# Designing a minibinder for a DUF2383 domain-containing protein

The target is a DUF2383 domain-containing protein from Oscillospiraceae. Its site is mostly helical and mixes methionines and aromatic residues with polar and charged side chains.

Target sequence: MDQNTELLNFVHKNVKMGIDTIAHLLDIVDDDRFKVALMTQKEEYRNIADEAERMAGTDLGENGTMAKFSAYMMIEMKTIADQSPSHIAQMMIQGSTMGVVQATKHLKEQAGADEEVRALTQRLIETEQDNIETMKSFLGE

Starting binder, 92 residues: NEIEELKDALVEKYEILKEIAEGQEEVYDQAEKTAEVVKDGDKDDADEIEEAIDELAKLVDENPDDDQFILFFLLYLFISDARIIIKMIKAQ

Predicted complex (target, then binder):
């Protein structure tokens, strides 16, 4: 698989994970400020997914892993004992942090990818870092 | 009740993890053990439950898989959920 496809698949999967997680969270979050933050992050992830799809054409496929992730998250949200903004923000920070680490590693491993594909991957890193800072403001609430 | 519902959910989540996490058999086996001791355990089993959770956390730290960030995120949630359940069991 070429380096462009490797990066685009990773970016697309990462943001689809974020979109799905936020979709489940919006069903349980009551705080309006927190809802706005989550909706903003979901829109940012959708924009990145749209760019990845545009760059890849028809090669980006969803696999069974995303369906299994969504099933896990459905169970998780139905049984979440602590629905506080602080707890949910910690979850989001963990997912975004893992995304930053993995995107950084992929950039180094796929350094031969096209500039626009590497730039989209860097955009994901910056988006995840901004999202972490936003979620930090909800810790302790 | 609530604790039993959370235990049943943890077992169900383990089954999903098993389907995702090819190639990490040692982590799988420990996640299964953790789910089993949590499901079957009560206050008298608290030390055994905590040991199983701590062992899983150590295995995840020792066996990072860069290509399976989804798996690592779900394992983080799984360990966190198991720790919440043991706190609830101890409080009974």
């Amino acid at each position: 698989m070429d380096q462009n496809t490797e990066l685009l698949n990773f970016v697309h999967k990462n943001v689809k994970m974020g979109i799905d997680t936020i979709a489940h969270l919006l069903d349980i979050v009551d705080d309006d400020r927190f809802k706005v933050a989550l909706m903003t992050q979901k829109e940012e992830y959708r924009n990145i997914a749209d760019e990845a799809e545009r760059m890849a054409g028809t090669d980006l496929g969803e696999n069974g892993t995303m369906a299994k992730f969504s099933a896990y998250m459905m169970i998780e949200m139905k049984t979440i004992a602590d629905q506080s903004p602080s707890h949910i923000a910690q979850m989001m920070i963990q997912g975004s942090t893992m995304g930053v680490v993995q995107a950084t590693k992929h950039l180094k491993e796929q350094a031969g990818a096209d500039e626009e594909v590497r730039a989209l991957t860097q955009r994901l890193i910056e988006t995840e870092q901004d999202n972490i800072e936003t979620m930090k403001s909800f810790l302790g609430e | 009740n609530e604790i039993e519902e959370l235990k049943d959910a943890l077992v169900e989540k383990y089954e999903i993890l098993k389907e995702i996490a090819e190639g990490q058999e040692e982590v799988y086996d420990q996640a299964e053990k953790t789910a089993e001791v949590v499901k079957d355990g009560d206050k008298d089993d608290a030390d055994e439950i905590e040991e199983a959770i701590d062992e899983l956390a150590k295995l995840v730290d020792e066996n990072p898989d860069d290509d399976q960030f989804i798996l690592f995120f779900l394992l983080y949630l799984f360990i966190s959920d198991a720790r919440i359940i043991i706190k609830m069991i101890k409080a009974q």

At the start, binder helix 1 lies along the target from K68 to T79, while helix 4 meets a surface that includes target F69, Y72, M91 and M98. All structures and effects on binding described here come from computation rather than experiment. Each variant is built on the incumbent, the best design so far, and compared with it.

## Y76H and D81Q

Y76H with D81Q, both in helix 4, leaves predicted binding about the same. Q81 replaces an acid close to target E76 and hydrogen-bonds to that residue, while H76 keeps target M98 but loses Q94. Gain and loss may cancel, and the starting design remains the incumbent.

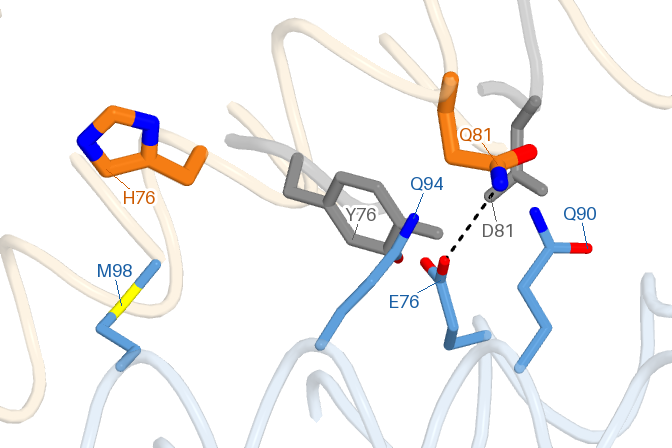
Y76H and D81Q with target E76, Q90, Q94 and M98, showing old side chains in gray, new ones in orange and target residues in blue. Each close-up shows one of several predicted models, with close polar atoms joined by dashes; a bond that most other predictions lack is treated as absent in the text.

## E12Q and F69P

With E12Q and F69P, predicted binding is stronger. In helix 1, Q12 only grazes target I75, where the glutamate packed. Binder F69 reached target F10, K13, N14, M17 and Q102, whereas proline keeps just F10. Binder D66 adds a backbone hydrogen bond to target H106. Proline's rigid ring may suit this position near the start of helix 4. Both substitutions carry forward.

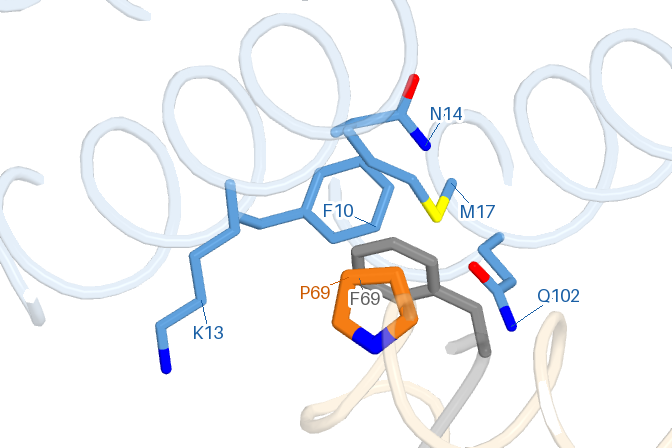
Binder F69P with target F10, K13, N14, M17 and Q102.

## E2K, Q12E and Y76R

Together, E2K, Q12E and Y76R are predicted to be helpful. The restored E12 rests on target I75 again, and position 2, previously free, brushes target T79, I80 and A81. R76 gives up the tyrosine's contacts with target Q94 and M98, while binder P69 settles against target M98 and Q102. No single substitution can take the credit, and all three enter the incumbent.

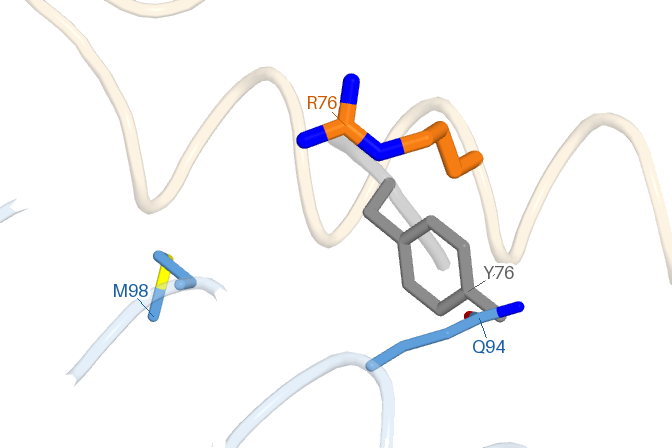
Y76R with target Q94 and M98.

## A9T, E19Q and F73I

Predicted binding is far weaker with A9T, E19Q and F73I. In helix 1, T9 adds target I75 to its T79 contact, and Q19 stays on target K68. In helix 4, the F73 ring spanned target F69, Q94, G95 and M98, but the shorter, branched isoleucine reaches only M98. That loss is the likeliest cause, though it is not tested alone.

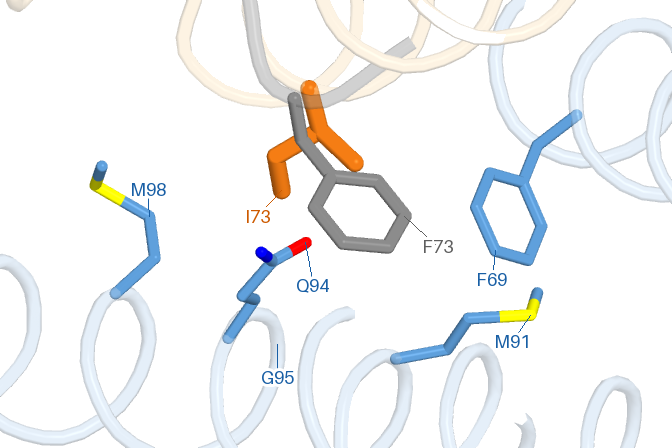
F73I with target F69, M91, Q94, G95 and M98.

## Y28M

Y28M alone strengthens predicted binding and is kept. Neither side chain at this helix 2 position makes lasting contact with the target, so direct packing does not explain the gain. Binder E19 acquires a backbone hydrogen bond to target K68, perhaps because the flexible methionine lets the binder's helices settle differently.

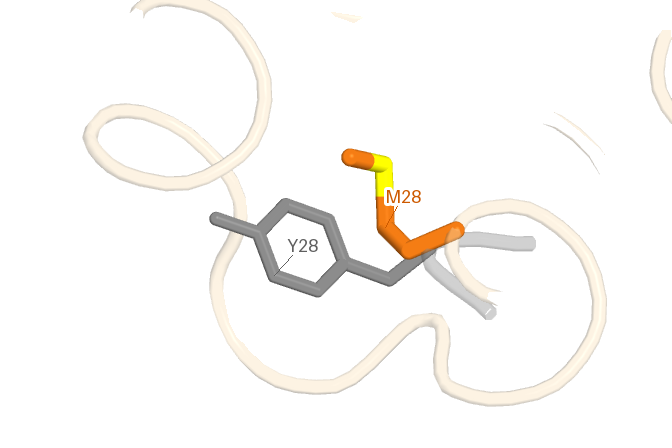
Y28M, with no target residue near enough to draw.

## P69F and S80N

Pairing P69F with S80N is predicted to be harmful. Phenylalanine adds target F10 and M17 to proline's contacts, but binder F73 loses target Q94 and binder L77 loses target M91. Further along helix 4, N80 drops serine's faint contact with target H87. The larger ring may gain local packing at its neighbours' expense.

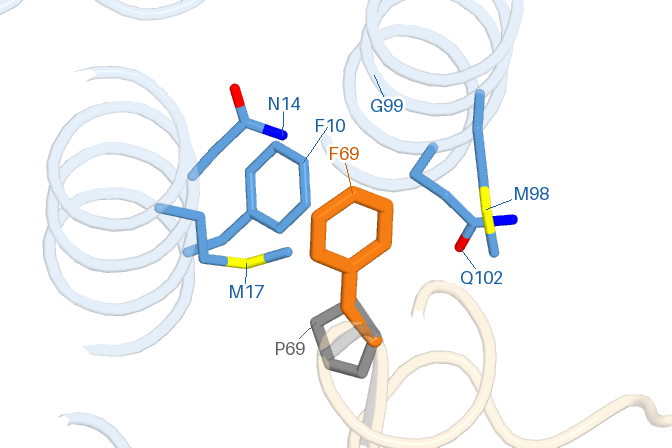
P69F with target F10, N14, M17, M98, G99 and Q102, the old binder laid onto the new pose.

## P69N

P69N weakens predicted binding. Asparagine touches target M98 and Q102 just as proline does, so the contacts offer no explanation. The result fits the idea that proline contributes by constraining the backbone.

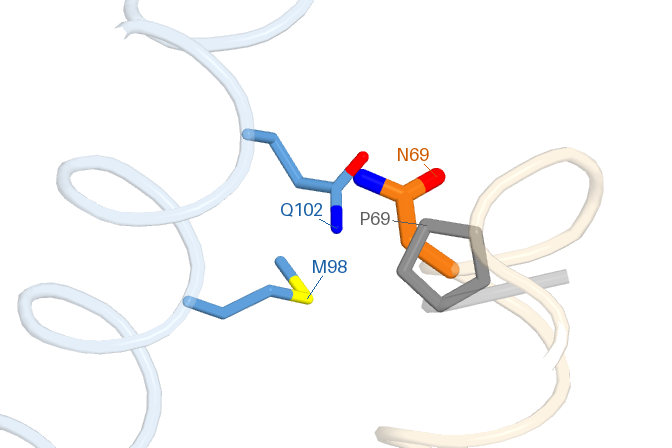
P69N with target M98 and Q102.

## L6R, I20T and P69F

The combination of L6R, I20T and P69F gives weaker predicted binding. In helix 1, R6 trades packing on target T79 for a hydrogen bond to its backbone, and the smaller T20 scarcely reaches target K68. Binder F69 picks up target F10 and M17 but leaves M98. Reduced nonpolar packing along helix 1 may add to the cost of removing proline.

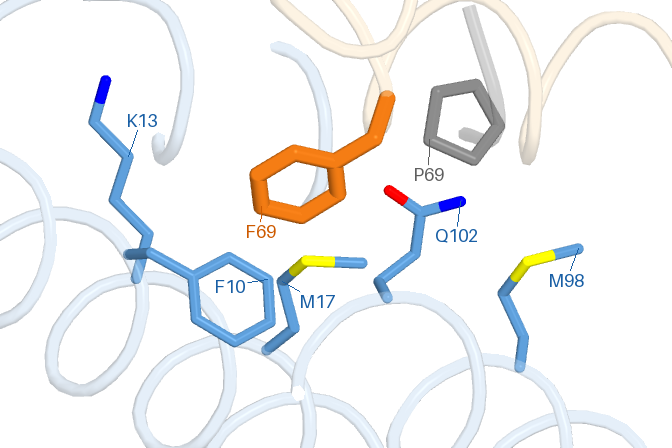
P69F with target F10, K13, M17, M98 and Q102.

## E12M, K13W and D66E

E12M, K13W and D66E are predicted to be very harmful as a set. The variant cannot be placed reliably on the target, so its contacts are unknown. In the incumbent, E12 leans on target I75, binder K13 lies across target Y72 and I75 and forms a salt bridge with E76, and binder loop residue D66 pairs with target K105. Replacing the lysine with bulky, uncharged tryptophan is a plausible cause.

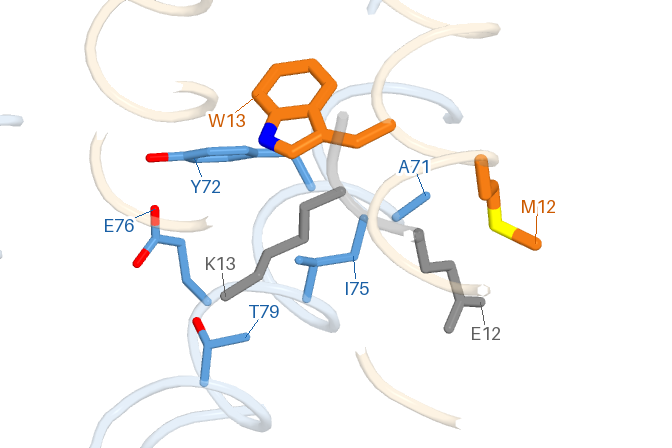
K13W and E12M with target A71, Y72, I75, E76 and T79.

## P69F

With P69F alone, predicted binding is weaker. The ring touches target F10, K13, M17 and Q102, where proline touched M98 and Q102. Meanwhile, binder F73 and L77 again lose target Q94 and M91, and binder D66 comes near the like-charged target E109. This isolates the preference for proline: more contacts at one position need not improve the whole interface.

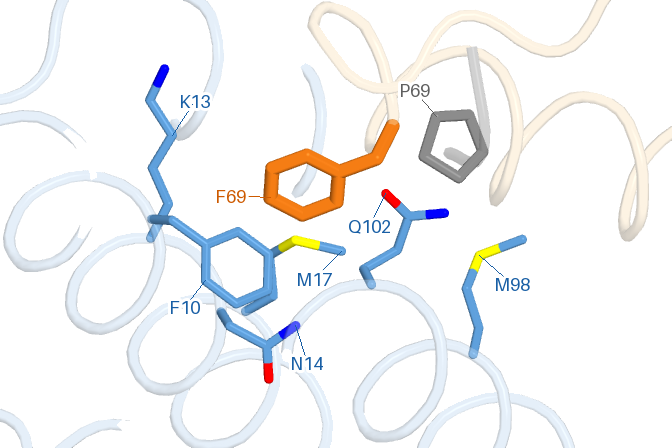
P69F with target F10, K13, N14, M17, M98 and Q102.

## A9R, E12G and E19L

A9R, E12G and E19L, all in helix 1, make predicted binding much weaker. R9 reaches target I75 as well as T79, and L19 preserves the contacts with target K68. G12 has no side chain to rest on target I75, and glycine tends to destabilize helices, so it may be responsible for much of the drop.

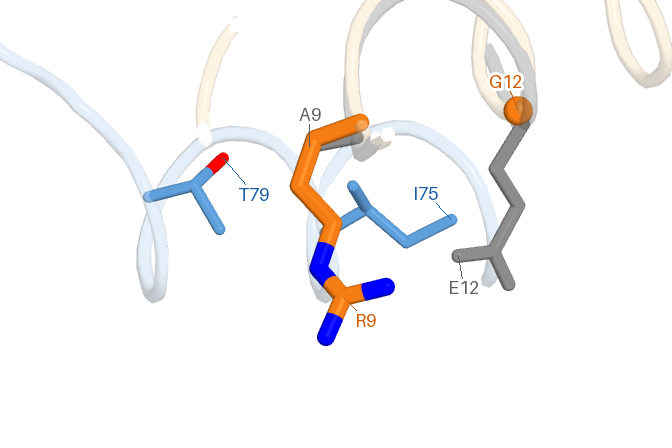
A9R and E12G with target I75 and T79.

## F78L and M88Y

The helix 4 pair F78L and M88Y is predicted to be harmless, though it does not displace the incumbent. Position 78 keeps its backbone hydrogen bond to target Y72, which appears not to need the binder's ring. Either residue at 88 only skims target A81.

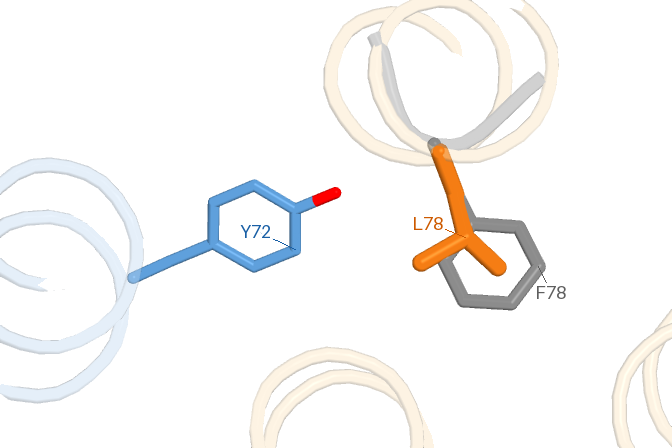
F78L with target Y72.

## E19P and D81H

With E19P and D81H, predicted binding falls sharply. P19 still touches target K68 but loses the backbone hydrogen bond. H81 removes the acid near target E76 and grazes T79, while binder I70 and L77 lose target T65 and M91. Proline lacks an amide hydrogen and, this far into helix 1, probably distorts it.

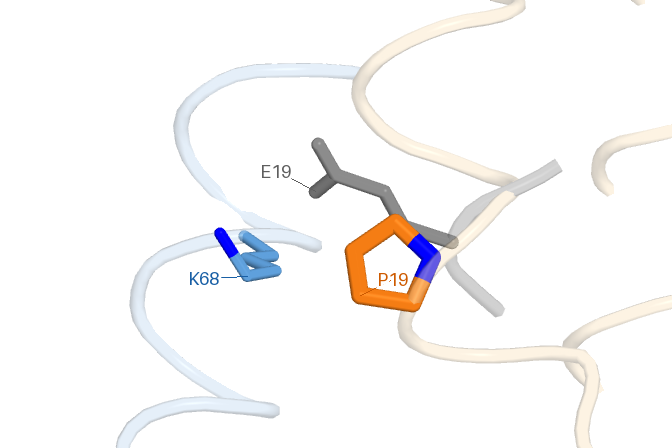
E19P with target K68.

## L6F and L74K

L6F plus L74K is predicted to be very harmful, and no dependable bound arrangement emerges. In the incumbent, L6 rests on target T79, and L74 in helix 4 nestles against target F69 and Y72. A charged lysine is probably costly to bury there, although the larger F6 could also contribute.

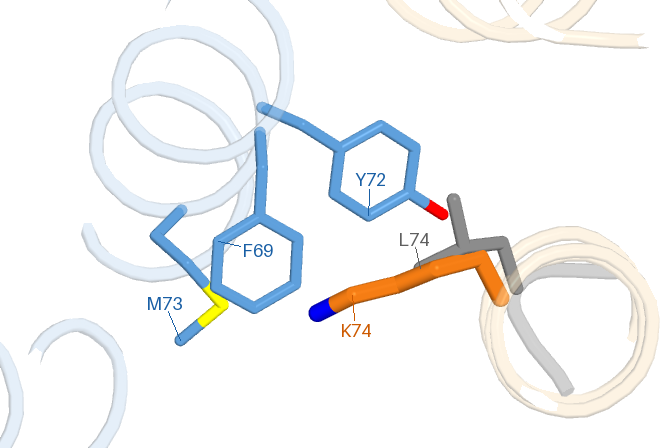
L74K with target F69, Y72 and M73.

## K2I, I16F and L74W

Predicted binding is far weaker for K2I, I16F and L74W, and the binder's placement is uncertain. Binder K2 was peripheral, but I16 fitted against target K68, A71 and Y72, and L74 also met Y72. Two larger rings may overcrowd the space around this target tyrosine.

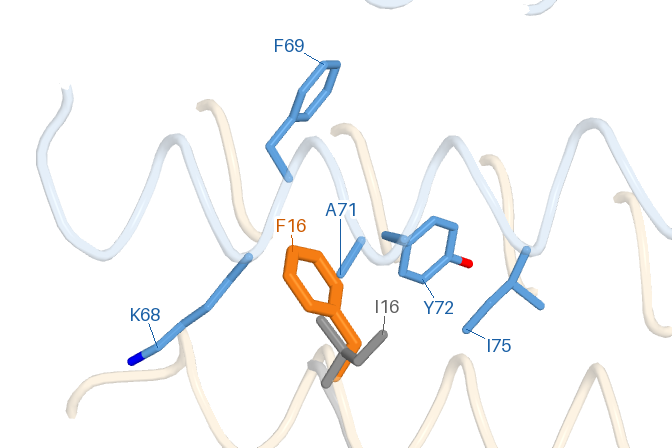
I16F with target K68, F69, A71, Y72 and I75, the variant laid onto the earlier design's pose.

## A9D and L74A

A9D with L74A greatly weakens predicted binding. A74 keeps its contacts with target Y72 but no longer reaches target F69. D9 stays on target T79, which binder E5 and L6 both lose. A gap left by the leucine, the new charge in helix 1, or both could explain the result.

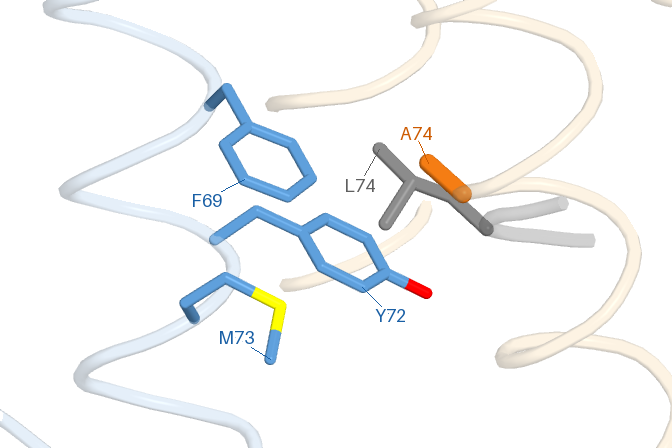
L74A with target F69, Y72 and M73.

## The final design

The best design is the Y28M variant, which differs from the start by E2K, Y28M, F69P and Y76R. Its predicted binding is far stronger than the starting design's, and its interface is modelled with confidence.

Final sequence: NKIEELKDALVEKYEILKEIAEGQEEVMDQAEKTAEVVKDGDKDDADEIEEAIDELAKLVDENPDDDQPILFFLLRLFISDARIIIKMIKAQ

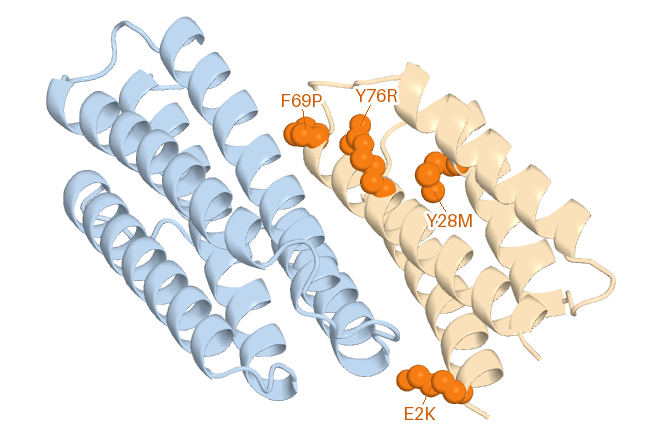
The final complex, with the target in pale blue, the binder in pale orange and side chains that differ from the start as orange spheres.

## What the target wants from a binder

The predictions favor a closely fitted nonpolar face on helix 4: an aromatic F73 across target F69, Q94, G95 and M98, a medium-sized L74 against target F69 and Y72, and L77 on target Y72, M73 and M91. On helix 1, they favor a small A9 by target T79, an aliphatic I16 by Y72, and the long side chains of E12 and K13 over target I75, with the lysine paired to target E76. These preferences are inferred from contacts and combined substitutions.

Single substitutions support proline at binder position 69 over phenylalanine or asparagine, and methionine over tyrosine at 28. Positions 78 and 88 tolerate the changes tried. The predictions argue against shrinking F73, making position 74 charged, tiny or bulky, and putting glycine, proline or large rings on the contact face of helix 1, although each was tried only alongside other substitutions.